The starting design is a nanobody modelled against a largely helical patch of the small ribosomal subunit protein eS17 from Nanoarchaeota.

Target sequence: MGRILHSKFRRYADKILDKYQDIFTNDYKKNVKILNLVSRVPSKRLRNKVAGYITKQMKYRSPVS

Starting nanobody: QLQLVESGGGLVQAGGSMRLSCAASGFAGIIYIGWHRQAPGKQRELVAKIVDGGAYYDDSVKGRFTISRDNTKNTVYLQMNSLKVEDTAVYYCAAWYYEYGEVNRYWGQGTQVTVSS

Numbering is sequential along each chain, with no antibody scheme. In CDR1, Ile31 rests on target Leu37 and Tyr32 on target Ile23. In CDR2, Lys49 hydrogen-bonds to the target backbone at Asp22 and Phe24, while Val51, Asp52 and Tyr56 gather around target Thr25, Lys30 and Lys33. In CDR3, Trp96 covers target Tyr20 and Ile23, Val103 meets target Leu37 and Val38, and Arg105 pairs with target Asp22.

All structures and binding outcomes here are predictions, untested by experiment.

Q: What happens with p.Tyr56Asn in CDR2 and p.Arg105His in CDR3?

A: Computed binding goes down, so the starting design stays. Tyr56 touched target Thr25 and hydrogen-bonded to target Lys30, and Arg105 formed a salt bridge. The shorter replacements may not reach, but the variant cannot be placed reliably.

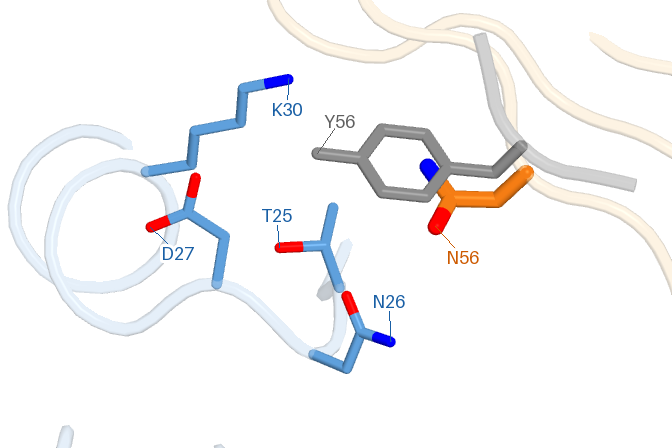
The p.Tyr56Asn change (old side chain gray, new orange) with target Thr25, Asn26, Asp27 and Lys30 (blue). Only one of the repeated predictions is pictured each time, with dashes for its possible hydrogen bonds; the text goes by what most predictions agree on, which may be fewer bonds.

Q: How about p.Tyr32Phe in CDR1 with p.Trp96Asn in CDR3?

A: The pair is expected to hurt and is dropped. No dependable binding arrangement emerges. Small, polar asparagine probably covers target Tyr20 and Ile23 poorly, though neither change is isolated.

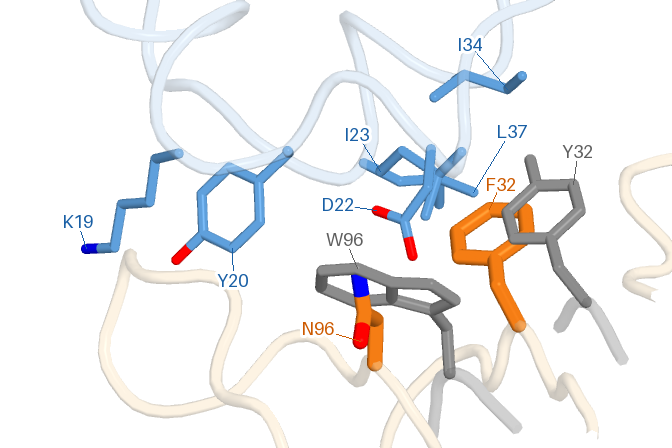
Changes p.Tyr32Phe and p.Trp96Asn, with target residues including Tyr20 and Ile23.

Q: What about p.Tyr32Trp, together with p.Gly53Asn in CDR2?

A: Computed binding holds about level, and neither is kept. Trp32 retains target Ile23 and adds packing and a backbone hydrogen bond at target Asp22, which binder Trp96 now bonds too. Asn53 finds no lasting partner, and binder Asp52 loses its backbone hydrogen bond to target Lys30, perhaps cancelling the gains.

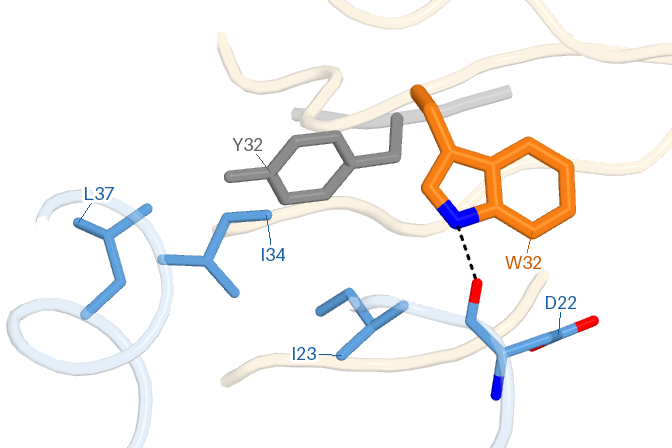
The p.Tyr32Trp change with target Asp22, Ile23, Ile34 and Leu37.

Q: What does the CDR2 charge reversal p.Asp58Lys do?

A: Computed binding rises sharply, making this the best design so far. Asp58 grazed target Pro63, and Lys58 only grazes target Pro63 and Val64. However, binder Leu46, Lys49 and Tyr56 now settle against Val64, while binder Val51 loses a hydrogen bond to target Lys30. The benefit may be indirect, through better seating of the target's tail.

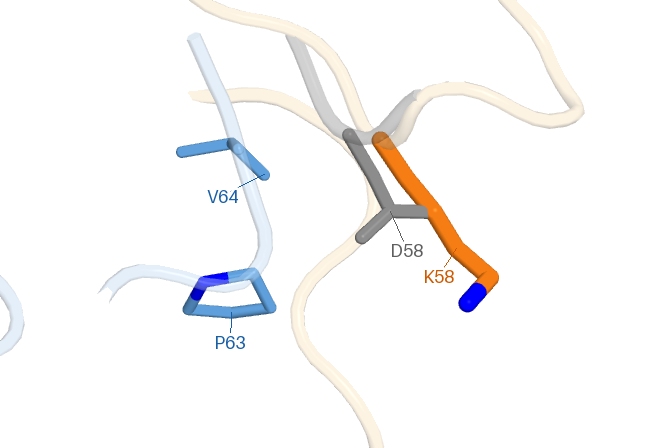
The p.Asp58Lys change with target Pro63 and Val64.

Q: And p.Tyr32His with p.Lys49Asn in CDR2?

A: This variant is predicted to be very harmful and is discarded. It yields no trustworthy placement. Tyr32 lay against target Asp22 and Ile23, while Lys49 bonded to the target backbone and touched target Val64. Asparagine plausibly lacks lysine's reach, although histidine may share the blame.

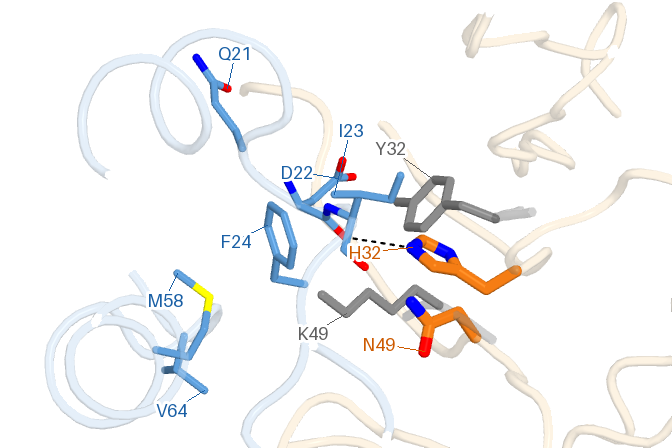
Changes p.Tyr32His and p.Lys49Asn, with target residues including Asp22, Ile23, Phe24 and Val64.

Q: What follows from p.Tyr32Gly with p.Lys58Asp?

A: Computed binding falls, and the best design so far stands. Neither new residue holds the target. Binder Lys49 and Tyr56 leave target Val64, and Tyr56 loses its bond to target Lys30. The losses at Val64 fit an undoing of the Lys58 gain.

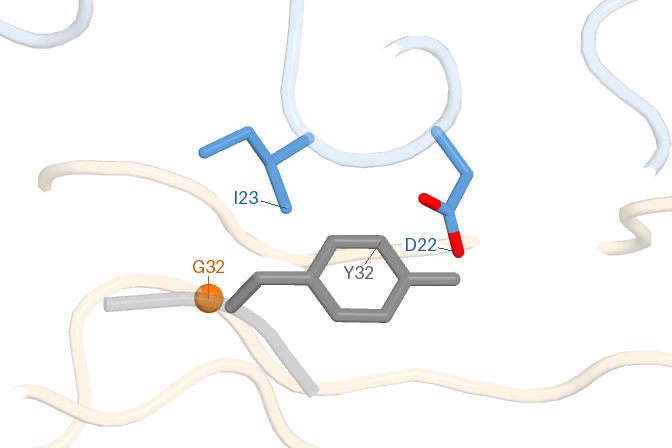
The p.Tyr32Gly change with target Asp22 and Ile23.

Q: What if p.Tyr32Gly comes with p.Ala28Ile, also in CDR1?

A: This pairing is expected to help, and both changes carry forward. Glycine gives up the ring's contacts with target Asp22 and Ile23, position 28 has no stable contact before or after, and binder Val103 regains target Leu37. The contacts explain little, but the ring appears dispensable here.

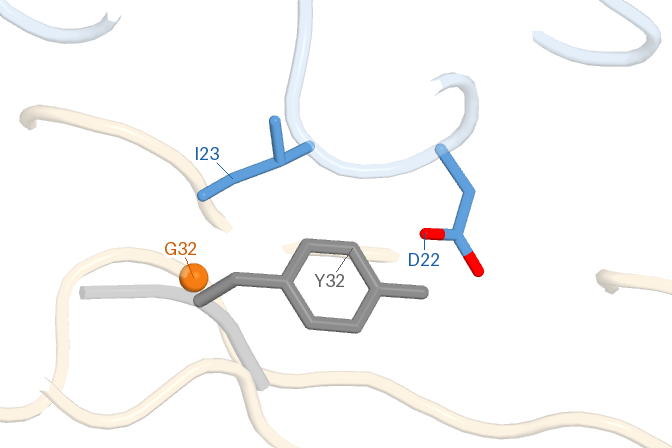
The p.Tyr32Gly change with target Asp22 and Ile23.

Q: How do p.Ile31Val in CDR1 and p.Gly53Ala in CDR2 fare?

A: Computed binding drops steeply, so both are rejected. The complex cannot be modelled with confidence. Valine shortens a side chain that lay on target Ile23 and Leu37, and alanine may restrict the loop where glycine skimmed target Lys30. Either could be responsible.

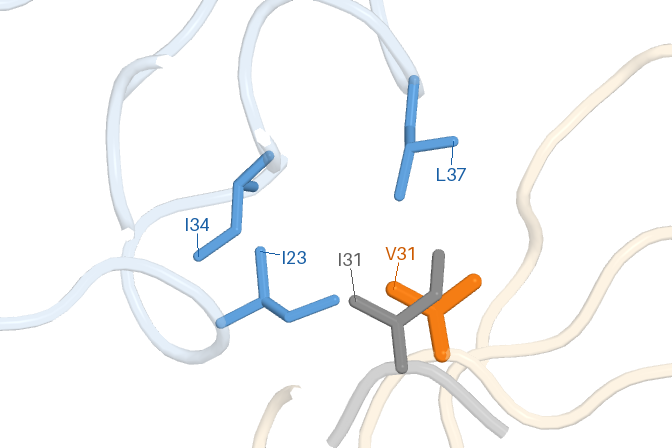
The p.Ile31Val change with target Ile23, Ile34 and Leu37.

Q: What comes of p.Gly54Asp in CDR2 with p.Tyr97Leu in CDR3?

A: The pair is predicted to be helpful and joins the best design so far. Where glycine only brushed target Lys30, Asp54 forms a salt bridge, while neither residue at 97 engages the target steadily. Binder Val51 gains target Ile23, though binder Tyr56 and Trp96 lose hydrogen bonds. The charge pairing is a plausible cause, but Leu97 may contribute.

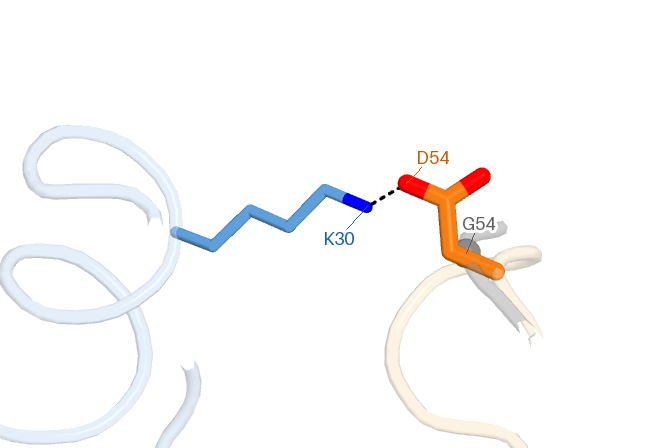
The p.Gly54Asp change with target Lys30.

Q: What about p.Ile28Ser with p.Asp54Gly?

A: They are expected to hurt badly and are not kept. The salt bridge to target Lys30 disappears, and position 28 still has no regular partner. This fits a useful acid at 54, without excluding an indirect effect of serine.

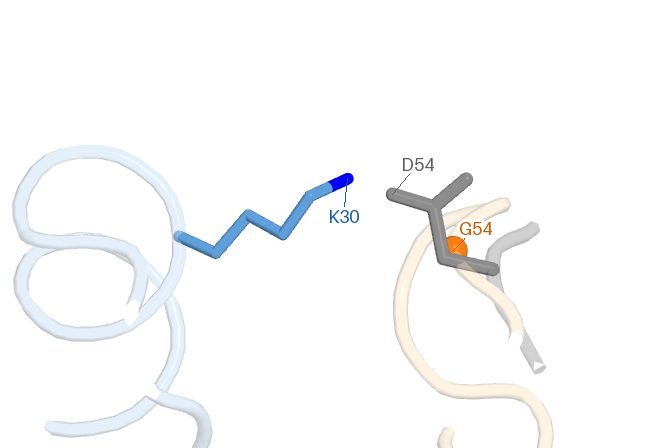
The p.Asp54Gly change with target Lys30.

Q: What do p.Asp52Tyr and p.Asp54Glu do in CDR2?

A: They are predicted to be harmless but bring no gain, so both aspartates stay. Tyr52 trades a salt bridge to target Lys33 and a backbone hydrogen bond for wider packing across target Lys30, Lys33 and Ile34. Glu54 keeps the bridge to Lys30 but approaches the like charge of target Asp27.

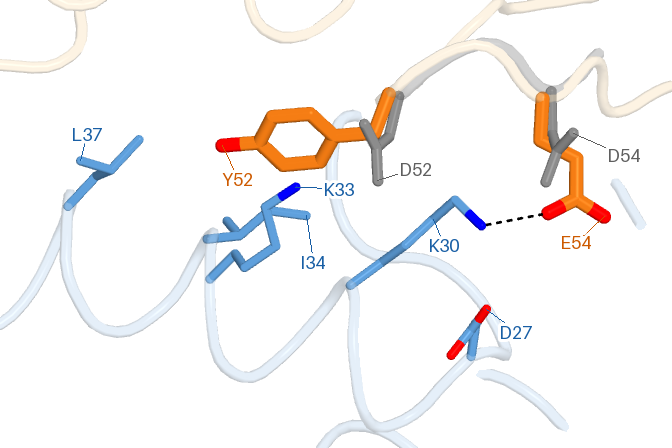
Changes p.Asp52Tyr and p.Asp54Glu, with target Asp27, Lys30, Lys33, Ile34 and Leu37.

Q: What is the effect of p.Tyr56Phe alone?

A: Computed binding goes down, and tyrosine stays. Both rings lie against target Thr25, Val64 and Ser65, and the bond to target Lys30 was already gone. The hydroxyl seems to matter for a reason the contacts do not reveal.

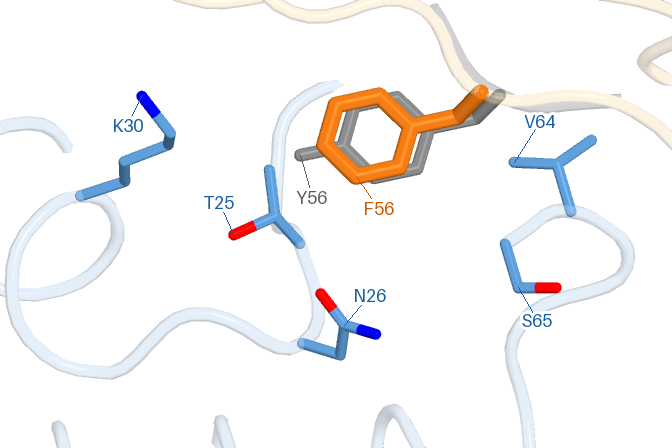
The p.Tyr56Phe change with target Thr25, Asn26, Lys30, Val64 and Ser65.

Q: How does p.Asp54Gly combine with p.Lys58Asp?

A: A large fall in computed binding rules the variant out. The bridge to target Lys30 is lost. Although Asp58 touches target Val64 and binder Trp96 bonds to target Asp22, binder Lys49 leaves Val64, and binder Tyr56 and Tyr57 release target Ser65. Two parts of the interface seem to weaken together.

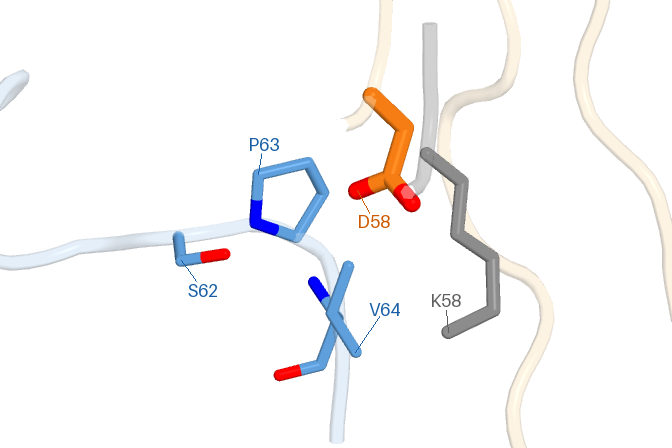
The p.Lys58Asp change with target Ser62, Pro63 and Val64.

Q: And p.Trp96Tyr in CDR3?

A: Computed binding is essentially unchanged, and tryptophan is retained. Tyrosine still covers target Tyr20 and Ile23 and adds packing and a hydrogen bond at target Asp22. Either aromatic ring appears to serve.

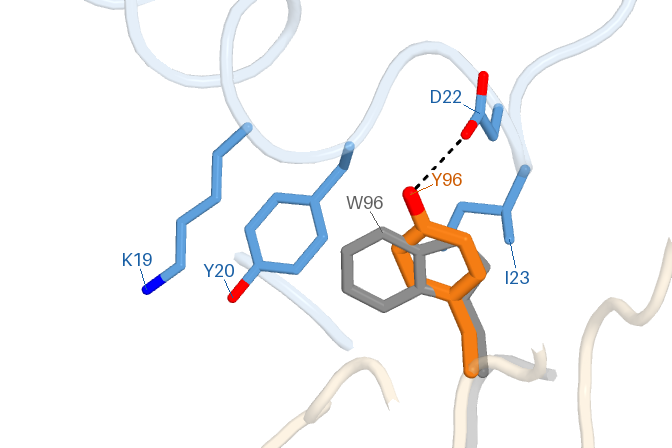
The p.Trp96Tyr change with target Lys19, Tyr20, Asp22 and Ile23.

Q: What does p.Ile31His do in CDR1?

A: It is predicted to be harmful, so isoleucine remains. Histidine keeps target Leu37 but loses target Ile23. A flat, polar ring probably suits these two hydrophobic side chains less well.

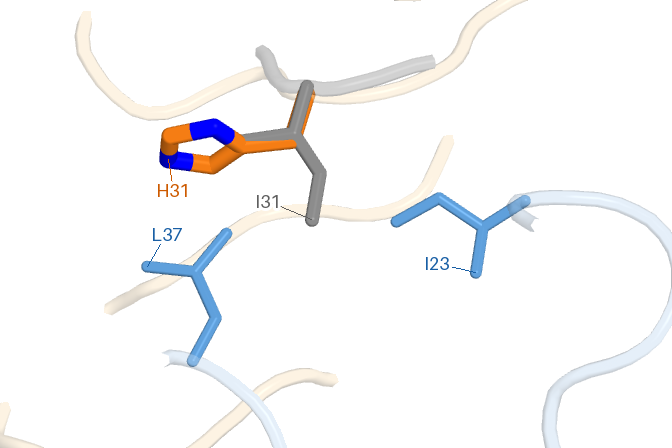
The p.Ile31His change with target Ile23 and Leu37.

Q: What happens with p.Lys58Gly and p.Arg105Phe?

A: The pair is expected to hurt greatly and is set aside. Gly58 only skims target Pro63, and Phe105 loses arginine's faint contact with target Asp22. Binder Asp59 gains Pro63, but binder Leu46 leaves it, and binder Lys49 loses packing on target Asp22 and Val64. Disturbed seating of the tail may contribute, though the changes cannot be separated.

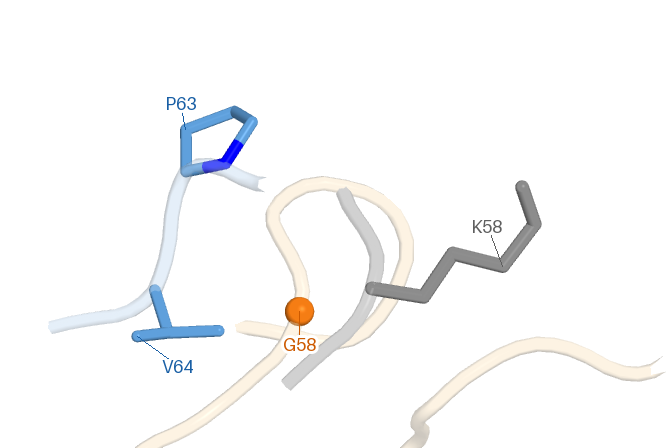
The p.Lys58Gly change with target Pro63 and Val64.

Q: Which design is best overall?

A: It carries p.Ala28Ile, p.Tyr32Gly, p.Gly54Asp, p.Asp58Lys and p.Tyr97Leu. Its computed binding is far above the starting design's, and its interface is predicted with moderate confidence.

Final sequence: QLQLVESGGGLVQAGGSMRLSCAASGFIGIIGIGWHRQAPGKQRELVAKIVDGDAYYKDSVKGRFTISRDNTKNTVYLQMNSLKVEDTAVYYCAAWLYEYGEVNRYWGQGTQVTVSS

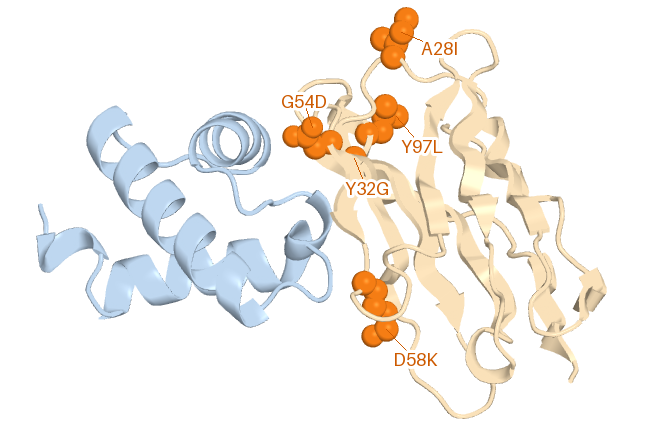
The final complex, with the target pale blue, the binder pale orange and side chains that differ from the start as orange spheres.

Q: What does this target want from a binder?

A: The predictions favor hydrophobic cover for target Tyr20, Ile23, Leu37 and Val38, supplied by binder Ile31, Tyr98, Val103 and tryptophan or tyrosine at 96. In CDR2, they favor Lys49 reaching the target backbone and an acid at 54 facing target Lys30, although both were only varied alongside other changes. Single changes support Tyr56 over phenylalanine and Lys58 over aspartate, both beside the target's Pro63 to Ser65 tail. Binder position 32 can do without a ring, at least alongside Ile28.

The predictions argue against histidine at 31, phenylalanine at 56 and aspartate at 58 in the binder. Less certainly, because the changes came in pairs, they also discourage shortening Ile31, placing asparagine at 49 or 96, and using glycine at 54 or 58.